Target: phage XkdN-like protein from Erysipelotrichales.

Target sequence: MEKDKKTTLEIFKAKASAALKRKKSFVTFTMSFPSFAQDEDGEPLKIKFRTLSDAEINDCVGYESDDPNGADKYAIYLSAVEPSLKDLGQEMKEAGEIVMPMEIMDMFERHEITEAAMLIMEKSGVISKNKVTIVDKGIENLKN

Starting minibinder sequence: GLTRLERLEQEREETARDLEAAIREARENPGDPQGAAVKIWALGVFLRYVERRIAAERRRLAQ

Structure prediction before any mutation:
Amino acid sequence: MEKDKKTTLEIFKAKASAALKRKKSFVTFTMSFPSFAQDEDGEPLKIKFRTLSDAEINDCVGYESDDPNGADKYAIYLSAVEPSLKDLGQEMKEAGEIVMPMEIMDMFERHEITEAAMLIMEKSGVISKNKVTIVDKGIENLKN
Amino acid sequence: GLTRLERLEQEREETARDLEAAIREARENPGDPQGAAVKIWALGVFLRYVERRIAAERRRLAQ
Repeated sequence: MEKDKKTTLEIFKAKASAALKRKKSFVTFTMSFPSFAQDEDGEPLKIKFRTLSDAEINDCVGYESDDPNGADKYAIYLSAVEPSLKDLGQEMKEAGEIVMPMEIMDMFERHEITEAAMLIMEKSGVISKNKVTIVDKGIENLKN
Repeated sequence: GLTRLERLEQEREETARDLEAAIREARENPGDPQGAAVKIWALGVFLRYVERRIAAERRRLAQ
């Protein structure tokens, strides 16, 4: 029953190690937002995103907001890494431009919020690739 | 085969049924409330996406 405590610990260590390796292999991807301000070459601004962990997905689902798209917005807010929307929101708050850092999400159109959240969920393994592949994308998922 | 609009409409109908079933399942079998919440969220996002694609396609065809 419980004379194999050492073996149980080794199994736990192996599972923990595998979980940590999965975190280290987060996928990054870039999305282009057609309604966002263009760069100096006339191209829409690009934002680099990362996949979300299971814990972060749970945080999105539990995100309390009066906005019916609050979970979608929070997923994008957490997932953006270049620029980091969290850091940018904090900078705008400190500059007095917004009250809460999450208000930076107001720069996106409602359809962009939905489309970006869908792609983040697909890349994070939450939604089936089969369903996403069937429907044409509105936001360009830039590969590599 | 199906037109792009017909494929989108079919996907919307299937997704809407899946969402209704997921909500019903969550209510009737509340053993995994977190998993149910994630599934409902995912289906809701996909449904909203498909609905927007349908609206865009209808505008393109009406040009």

All structures and outcomes here are computed predictions about the binding interface, not measurements.

## Design 1: Asp18Asn

In the starting binder, the current lead, Asp18 on helix 1 forms a salt bridge with target Lys131. What does Asp18Asn do to the modelled strength of the complex?

Prediction: It weakens it greatly. No reliable pose emerges. Asparagine is similar in size but neutral, so the lost charge is the likely cause.

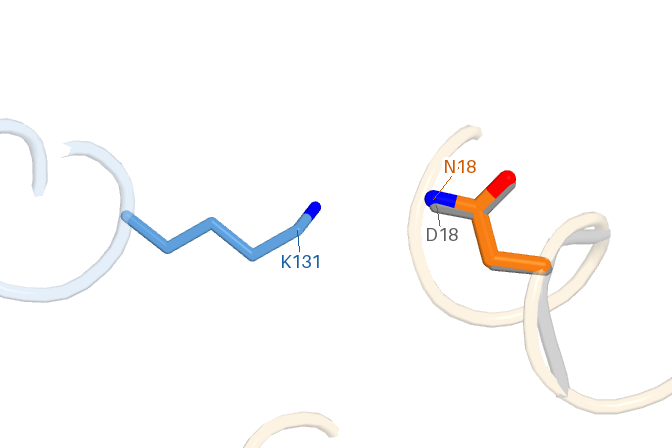
Asp18Asn overlaid on the lead's pose, with the old side chain gray, the new one orange and target Lys131 blue. Throughout, dashed lines are the polar contacts of just the one model drawn; the text counts only contacts that most of the models share.

## Design 2: Phe46Asp

Phe46, on binder helix 2, rests against target Met118, Ile127, Lys131 and Val135. What happens to predicted affinity with Phe46Asp?

Prediction: Affinity falls sharply. The binder's placement is uncertain, but burying a carboxylate in this mostly nonpolar patch is probably costly.

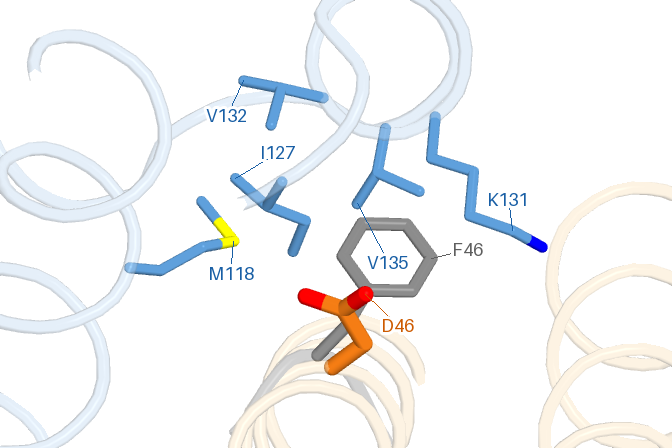
Phe46Asp overlaid on the lead's pose, near target Met118, Ile127, Lys131 and Val135.

## Design 3: Arg48Tyr and Arg52Lys

On binder helix 2, Arg48 hydrogen-bonds to target Asn69 and pairs with target Asp72, while Arg52 touches target His111. Should Arg48Tyr with Arg52Lys be kept or cut?

Prediction: Cut; computed binding is far worse. There is no dependable pose. Tyrosine cannot preserve the salt bridge, a plausible cause, though either replacement could be responsible.

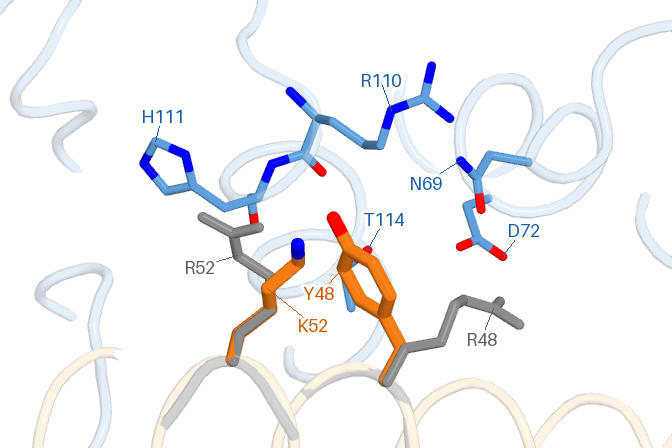
Arg48Tyr and Arg52Lys overlaid on the lead's pose, near target Asn69, Asp72 and His111.

## Design 4: Glu11Asp and Ala42Leu

Binder Glu11 (helix 1) only grazes target Lys131, Ile134 and Val135, and binder Ala42 (helix 2) brushes target Met121, Val126 and Ile127. Is Glu11Asp with Ala42Leu expected to be affinity-enhancing, affinity-reducing or neutral?

Prediction: Affinity-reducing. The new contacts are unclear. Leucine may crowd a tight space, or the shorter aspartate may reach the target less well.

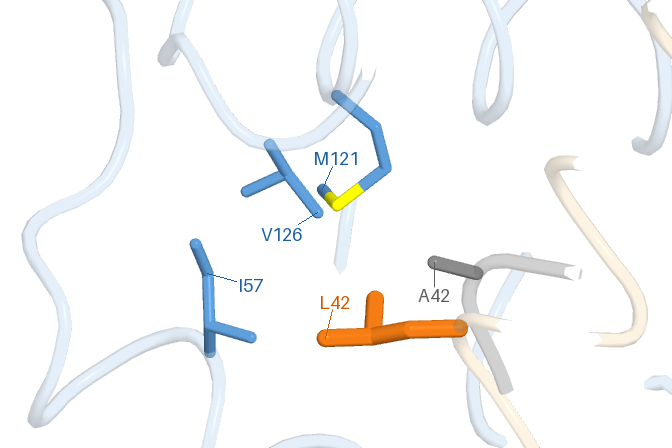
Ala42Leu beside target Ile57, Met121 and Val126.

## Design 5: Trp41Gly

Trp41, on binder helix 2, nestles among target Ile57, Cys60, Val61, Ala71, Ala75 and Met121 and hydrogen-bonds to target Asp72. What does Trp41Gly do to the complex's predicted strength?

Prediction: It weakens it severely. The model finds no convincing arrangement. Glycine presumably leaves the pocket empty, and may also loosen the helix.

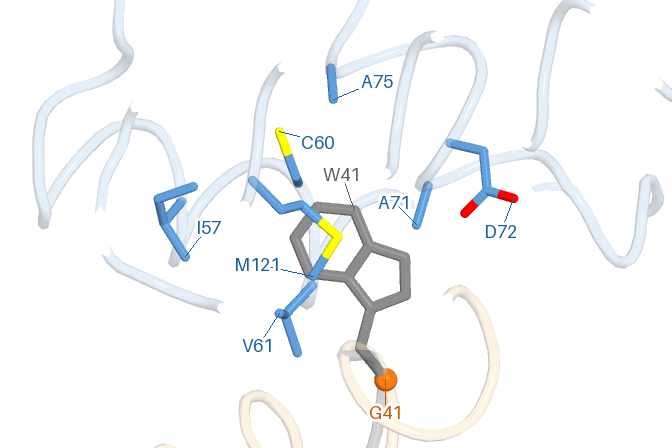
Trp41Gly overlaid on the lead's pose, among target Ile57, Val61, Asp72 and Met121.

## Design 6: Trp41Tyr

Binder Trp41 fills that pocket with an aromatic side chain that donates a hydrogen bond. What happens to computed affinity when Trp41Tyr supplies a different one?

Prediction: Affinity drops steeply. No pose can be trusted. Aromatic character alone seems insufficient, perhaps because tyrosine is smaller and holds its donor elsewhere.

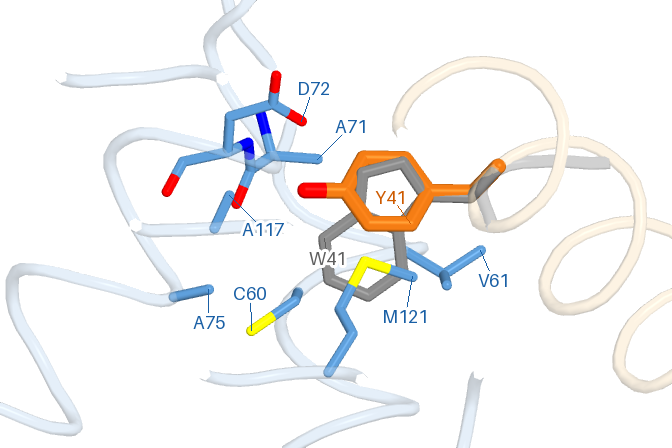
Trp41Tyr overlaid on the lead's pose, among target Cys60, Val61, Asp72 and Met121.

## Design 7: Phe46Arg and Tyr49Ser

Binder Phe46 covers the patch around target Ile127. A turn along the helix, Tyr49 lies against target Glu115, Met118 and Val135. What is the call on Phe46Arg with Tyr49Ser: keep, cut or indifferent?

Prediction: Cut; modelled binding is much worse. The pose is unresolved. Trading both rings for polar side chains probably sacrifices nonpolar packing, though their separate effects are unknown.

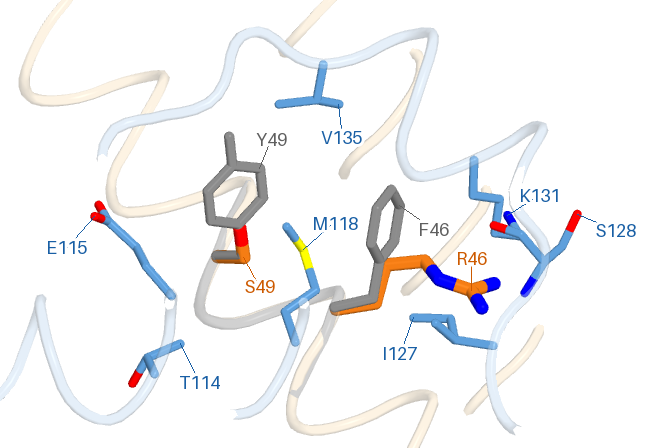
Phe46Arg and Tyr49Ser overlaid on the lead's pose, near target Glu115, Met118, Ile127 and Val135.

## Design 8: Phe46Met and Tyr49Thr

The same binder rings both touch target Met118 and Val135. Is Phe46Met with Tyr49Thr expected to enhance affinity, reduce it or leave it alone?

Prediction: It enhances affinity, and this design becomes the current lead. Binder Met46 touches target Ile127, and binder Thr49 touches target Met118. Elsewhere on the binder, Glu14 gains a salt bridge to target Lys131, Gln34 a hydrogen bond to the backbone of target Asn58, and Ala37 contact with target Val61. The slimmer pair may let the helices settle differently while keeping some nonpolar contact, but neither replacement can be credited alone.

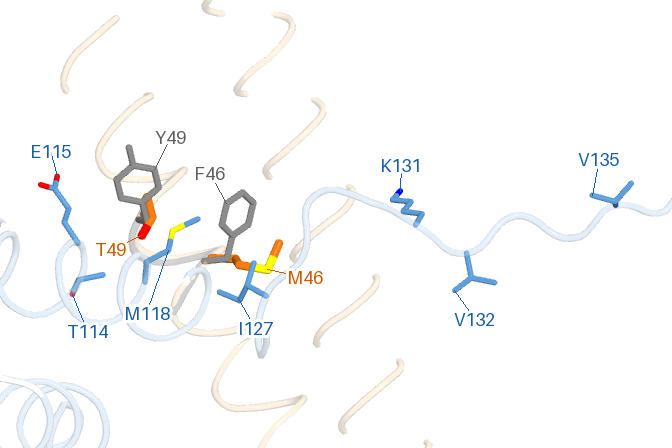
Phe46Met and Tyr49Thr beside target Glu115, Met118, Ile127 and Val135.

## Design 9: Glu14Arg

Glu14, on binder helix 1, now pairs with target Lys131. What does Glu14Arg do to the computed strength of the complex?

Prediction: It weakens it markedly. With no reliable pose, the likely explanation is electrostatic: arginine turns attraction to the lysine into repulsion.

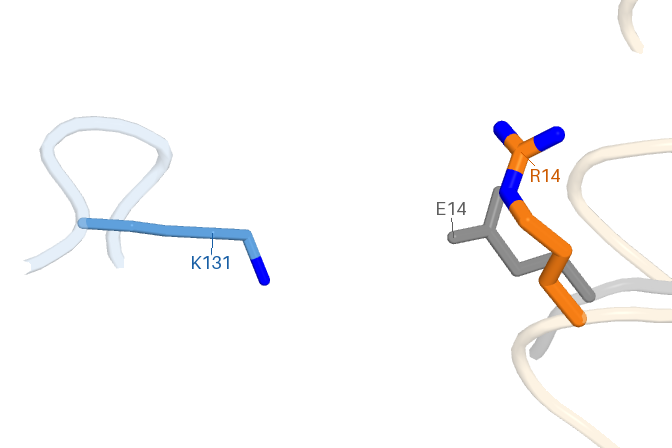
Glu14Arg beside target Lys131.

## Design 10: Gln34His

Gln34, on binder helix 2, leans on target Asn58 and hydrogen-bonds to its backbone. What happens to modelled affinity with Gln34His?

Prediction: Affinity falls. Histidine's contacts are uncertain, but its rigid ring may be unable to reproduce the reach of glutamine's flexible amide.

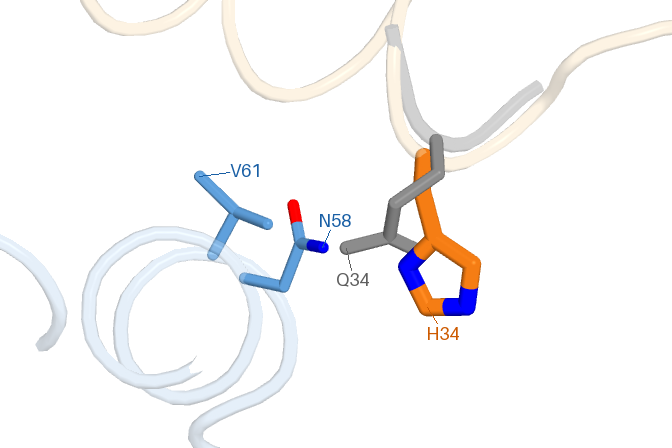
Gln34His beside target Asn58 and Val61.

## Design 11: Ala37Tyr

Ala37, on binder helix 2, sits against target Val61. Is Ala37Tyr one to keep or cut?

Prediction: Cut; expected binding worsens greatly. The binder has no well-defined placement. A spot that suits a methyl group probably lacks room for a phenol ring.

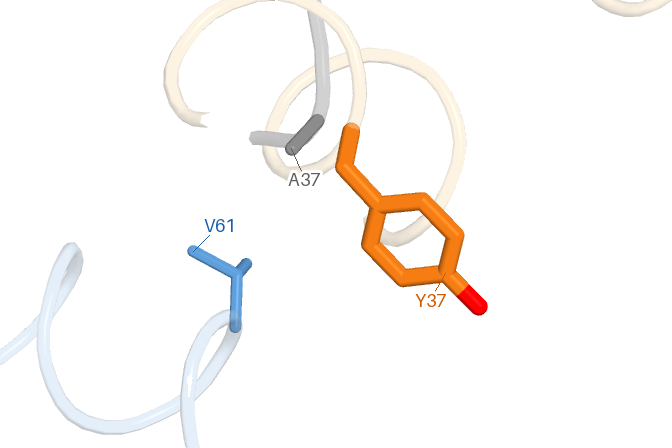
Ala37Tyr overlaid on the lead's pose, beside target Val61.

## Design 12: Arg7Gln and Thr49Phe

Binder Arg7, on helix 1, makes no lasting contact with the target, while binder Thr49 touches target Met118. Is Arg7Gln with Thr49Phe predicted to be affinity-enhancing, affinity-reducing or neutral?

Prediction: Affinity-enhancing, and both replacements join the current lead. Binder Phe49 reaches target Glu115 as well as Met118, though binder Gln34 loses its hydrogen bond to the target backbone. Binder Gln7 makes no steady contact either, so the ring's broader packing is a plausible reason, but it is not tested alone.

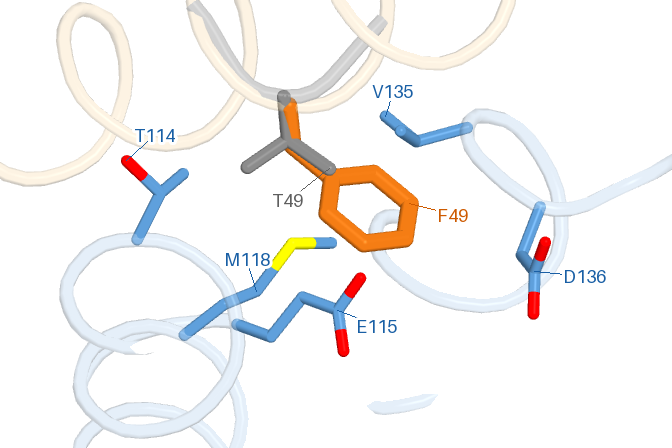
Thr49Phe, with the old binder overlaid on the new pose, near target Glu115, Met118 and Val135.

## Design 13: Arg52Asn

Arg52, on binder helix 2, rests on target His111. What does Arg52Asn do to the predicted strength of the complex?

Prediction: It strengthens it greatly, and this design becomes the current lead. Binder Asn52 touches the same histidine, so the contacts do not explain the gain. A shorter, neutral side chain may be easier to accommodate.

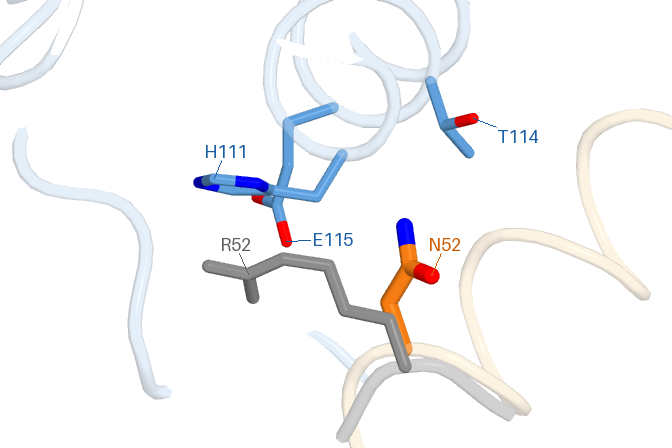
Arg52Asn beside target His111, Thr114 and Glu115.

## Design 14: Trp41Asp and Asn52Ser

Binder Trp41 still occupies the pocket beside target Asp72, and binder Asn52 meets target His111. What happens to expected affinity with Trp41Asp and Asn52Ser?

Prediction: Affinity falls sharply. No credible pose results. Aspartate would put a charge in a largely nonpolar pocket beside another acid, which probably hurts; serine's share is unknown.

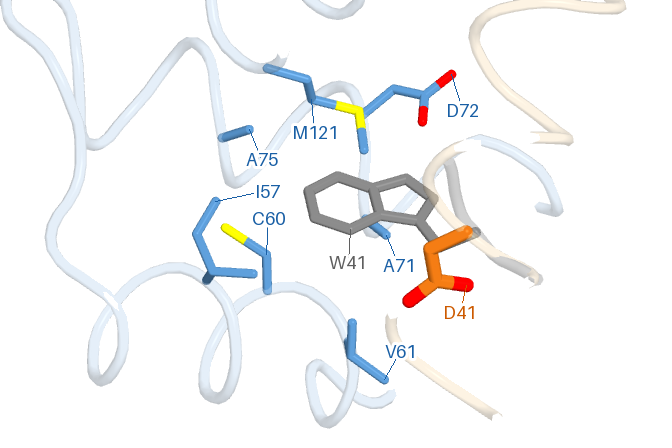
Trp41Asp overlaid on the lead's pose, among target Ile57, Val61, Asp72 and Met121.

## Design 15: Phe49Tyr and Arg53Lys

In the current lead, Phe49 contacts target Glu115, Met118, Val135, Asp136 and Ile139. Arg53, also on binder helix 2, forms salt bridges with target Glu115 and Asp136. What is the call on Phe49Tyr with Arg53Lys: keep, cut or indifferent?

Prediction: Indifferent; computed binding is about the same, and the current lead stays. Binder Tyr49 touches only target Glu115 and Met118, and binder Lys53 pairs only with target Glu115. The lost contacts carry no clear cost, perhaps because a ring and a positive charge remain.

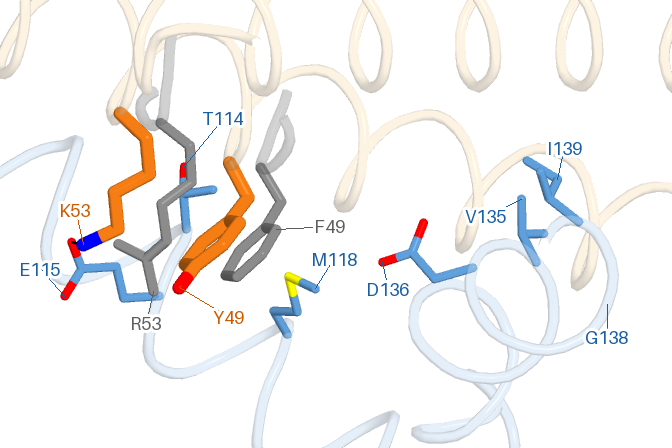
Phe49Tyr and Arg53Lys beside target Glu115, Met118, Val135 and Asp136.

## Design 16: Gln34Ser and Trp41Ile

In the current lead, Gln34 touches and hydrogen-bonds to target Asn58, and Trp41 fills the pocket by target Asp72. Is Gln34Ser with Trp41Ile expected to enhance affinity, reduce it or neither?

Prediction: It reduces affinity severely. The pose is uncertain. Isoleucine is nonpolar but lacks tryptophan's breadth and hydrogen-bond donor, and serine may be too short to reach its partner. Either could contribute.

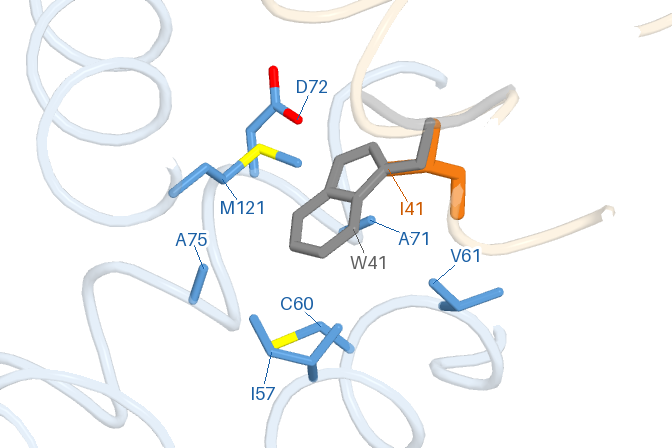
Trp41Ile overlaid on the lead's pose, among target Ile57, Val61, Asp72 and Met121.

## What the target wants from a binder

Design 13 is the best overall, with a confidently modelled interface and far better predicted binding than the start. It carries Arg7Gln, Phe46Met, Tyr49Phe and Arg52Asn.

Final sequence: GLTRLEQLEQEREETARDLEAAIREARENPGDPQGAAVKIWALGVMLRFVENRIAAERRRLAQ

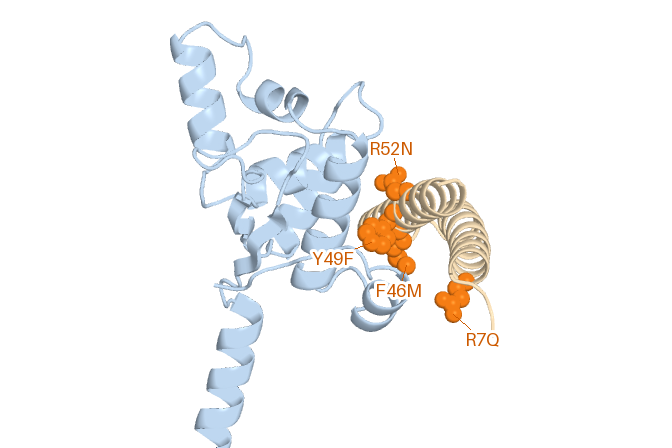
The final complex, with the target pale blue, the binder pale orange and side chains that differ from the start as orange spheres.

The predictions favor tryptophan at binder position 41, filling a nonpolar pocket and bonding to target Asp72. Every design that replaces it fares far worse, even with tyrosine. Binder Val38, Ala42, Val45, Met46 and Val50 extend the nonpolar face of helix 2. Position 46 appears to suit a hydrophobic side chain, and position 49 an aromatic ring, although threonine also appears in an improved design.

Around this core, the models favor acids on binder helix 1 facing target Lys131: Asp18 makes the salt bridge at the start, and Glu11 and Glu14 do so in the final design. On the binder they also prefer glutamine to histidine at 34 and asparagine to arginine at 52, and they place a positive charge at 53 beside target Glu115.

The predictions argue against charge at binder positions 41 and 46, bulk at 37 and possibly 42, and neutralizing or reversing an acid paired with target Lys131. Binder Arg48, which pairs with target Asp72, is probably worth keeping too, though it is never replaced alone.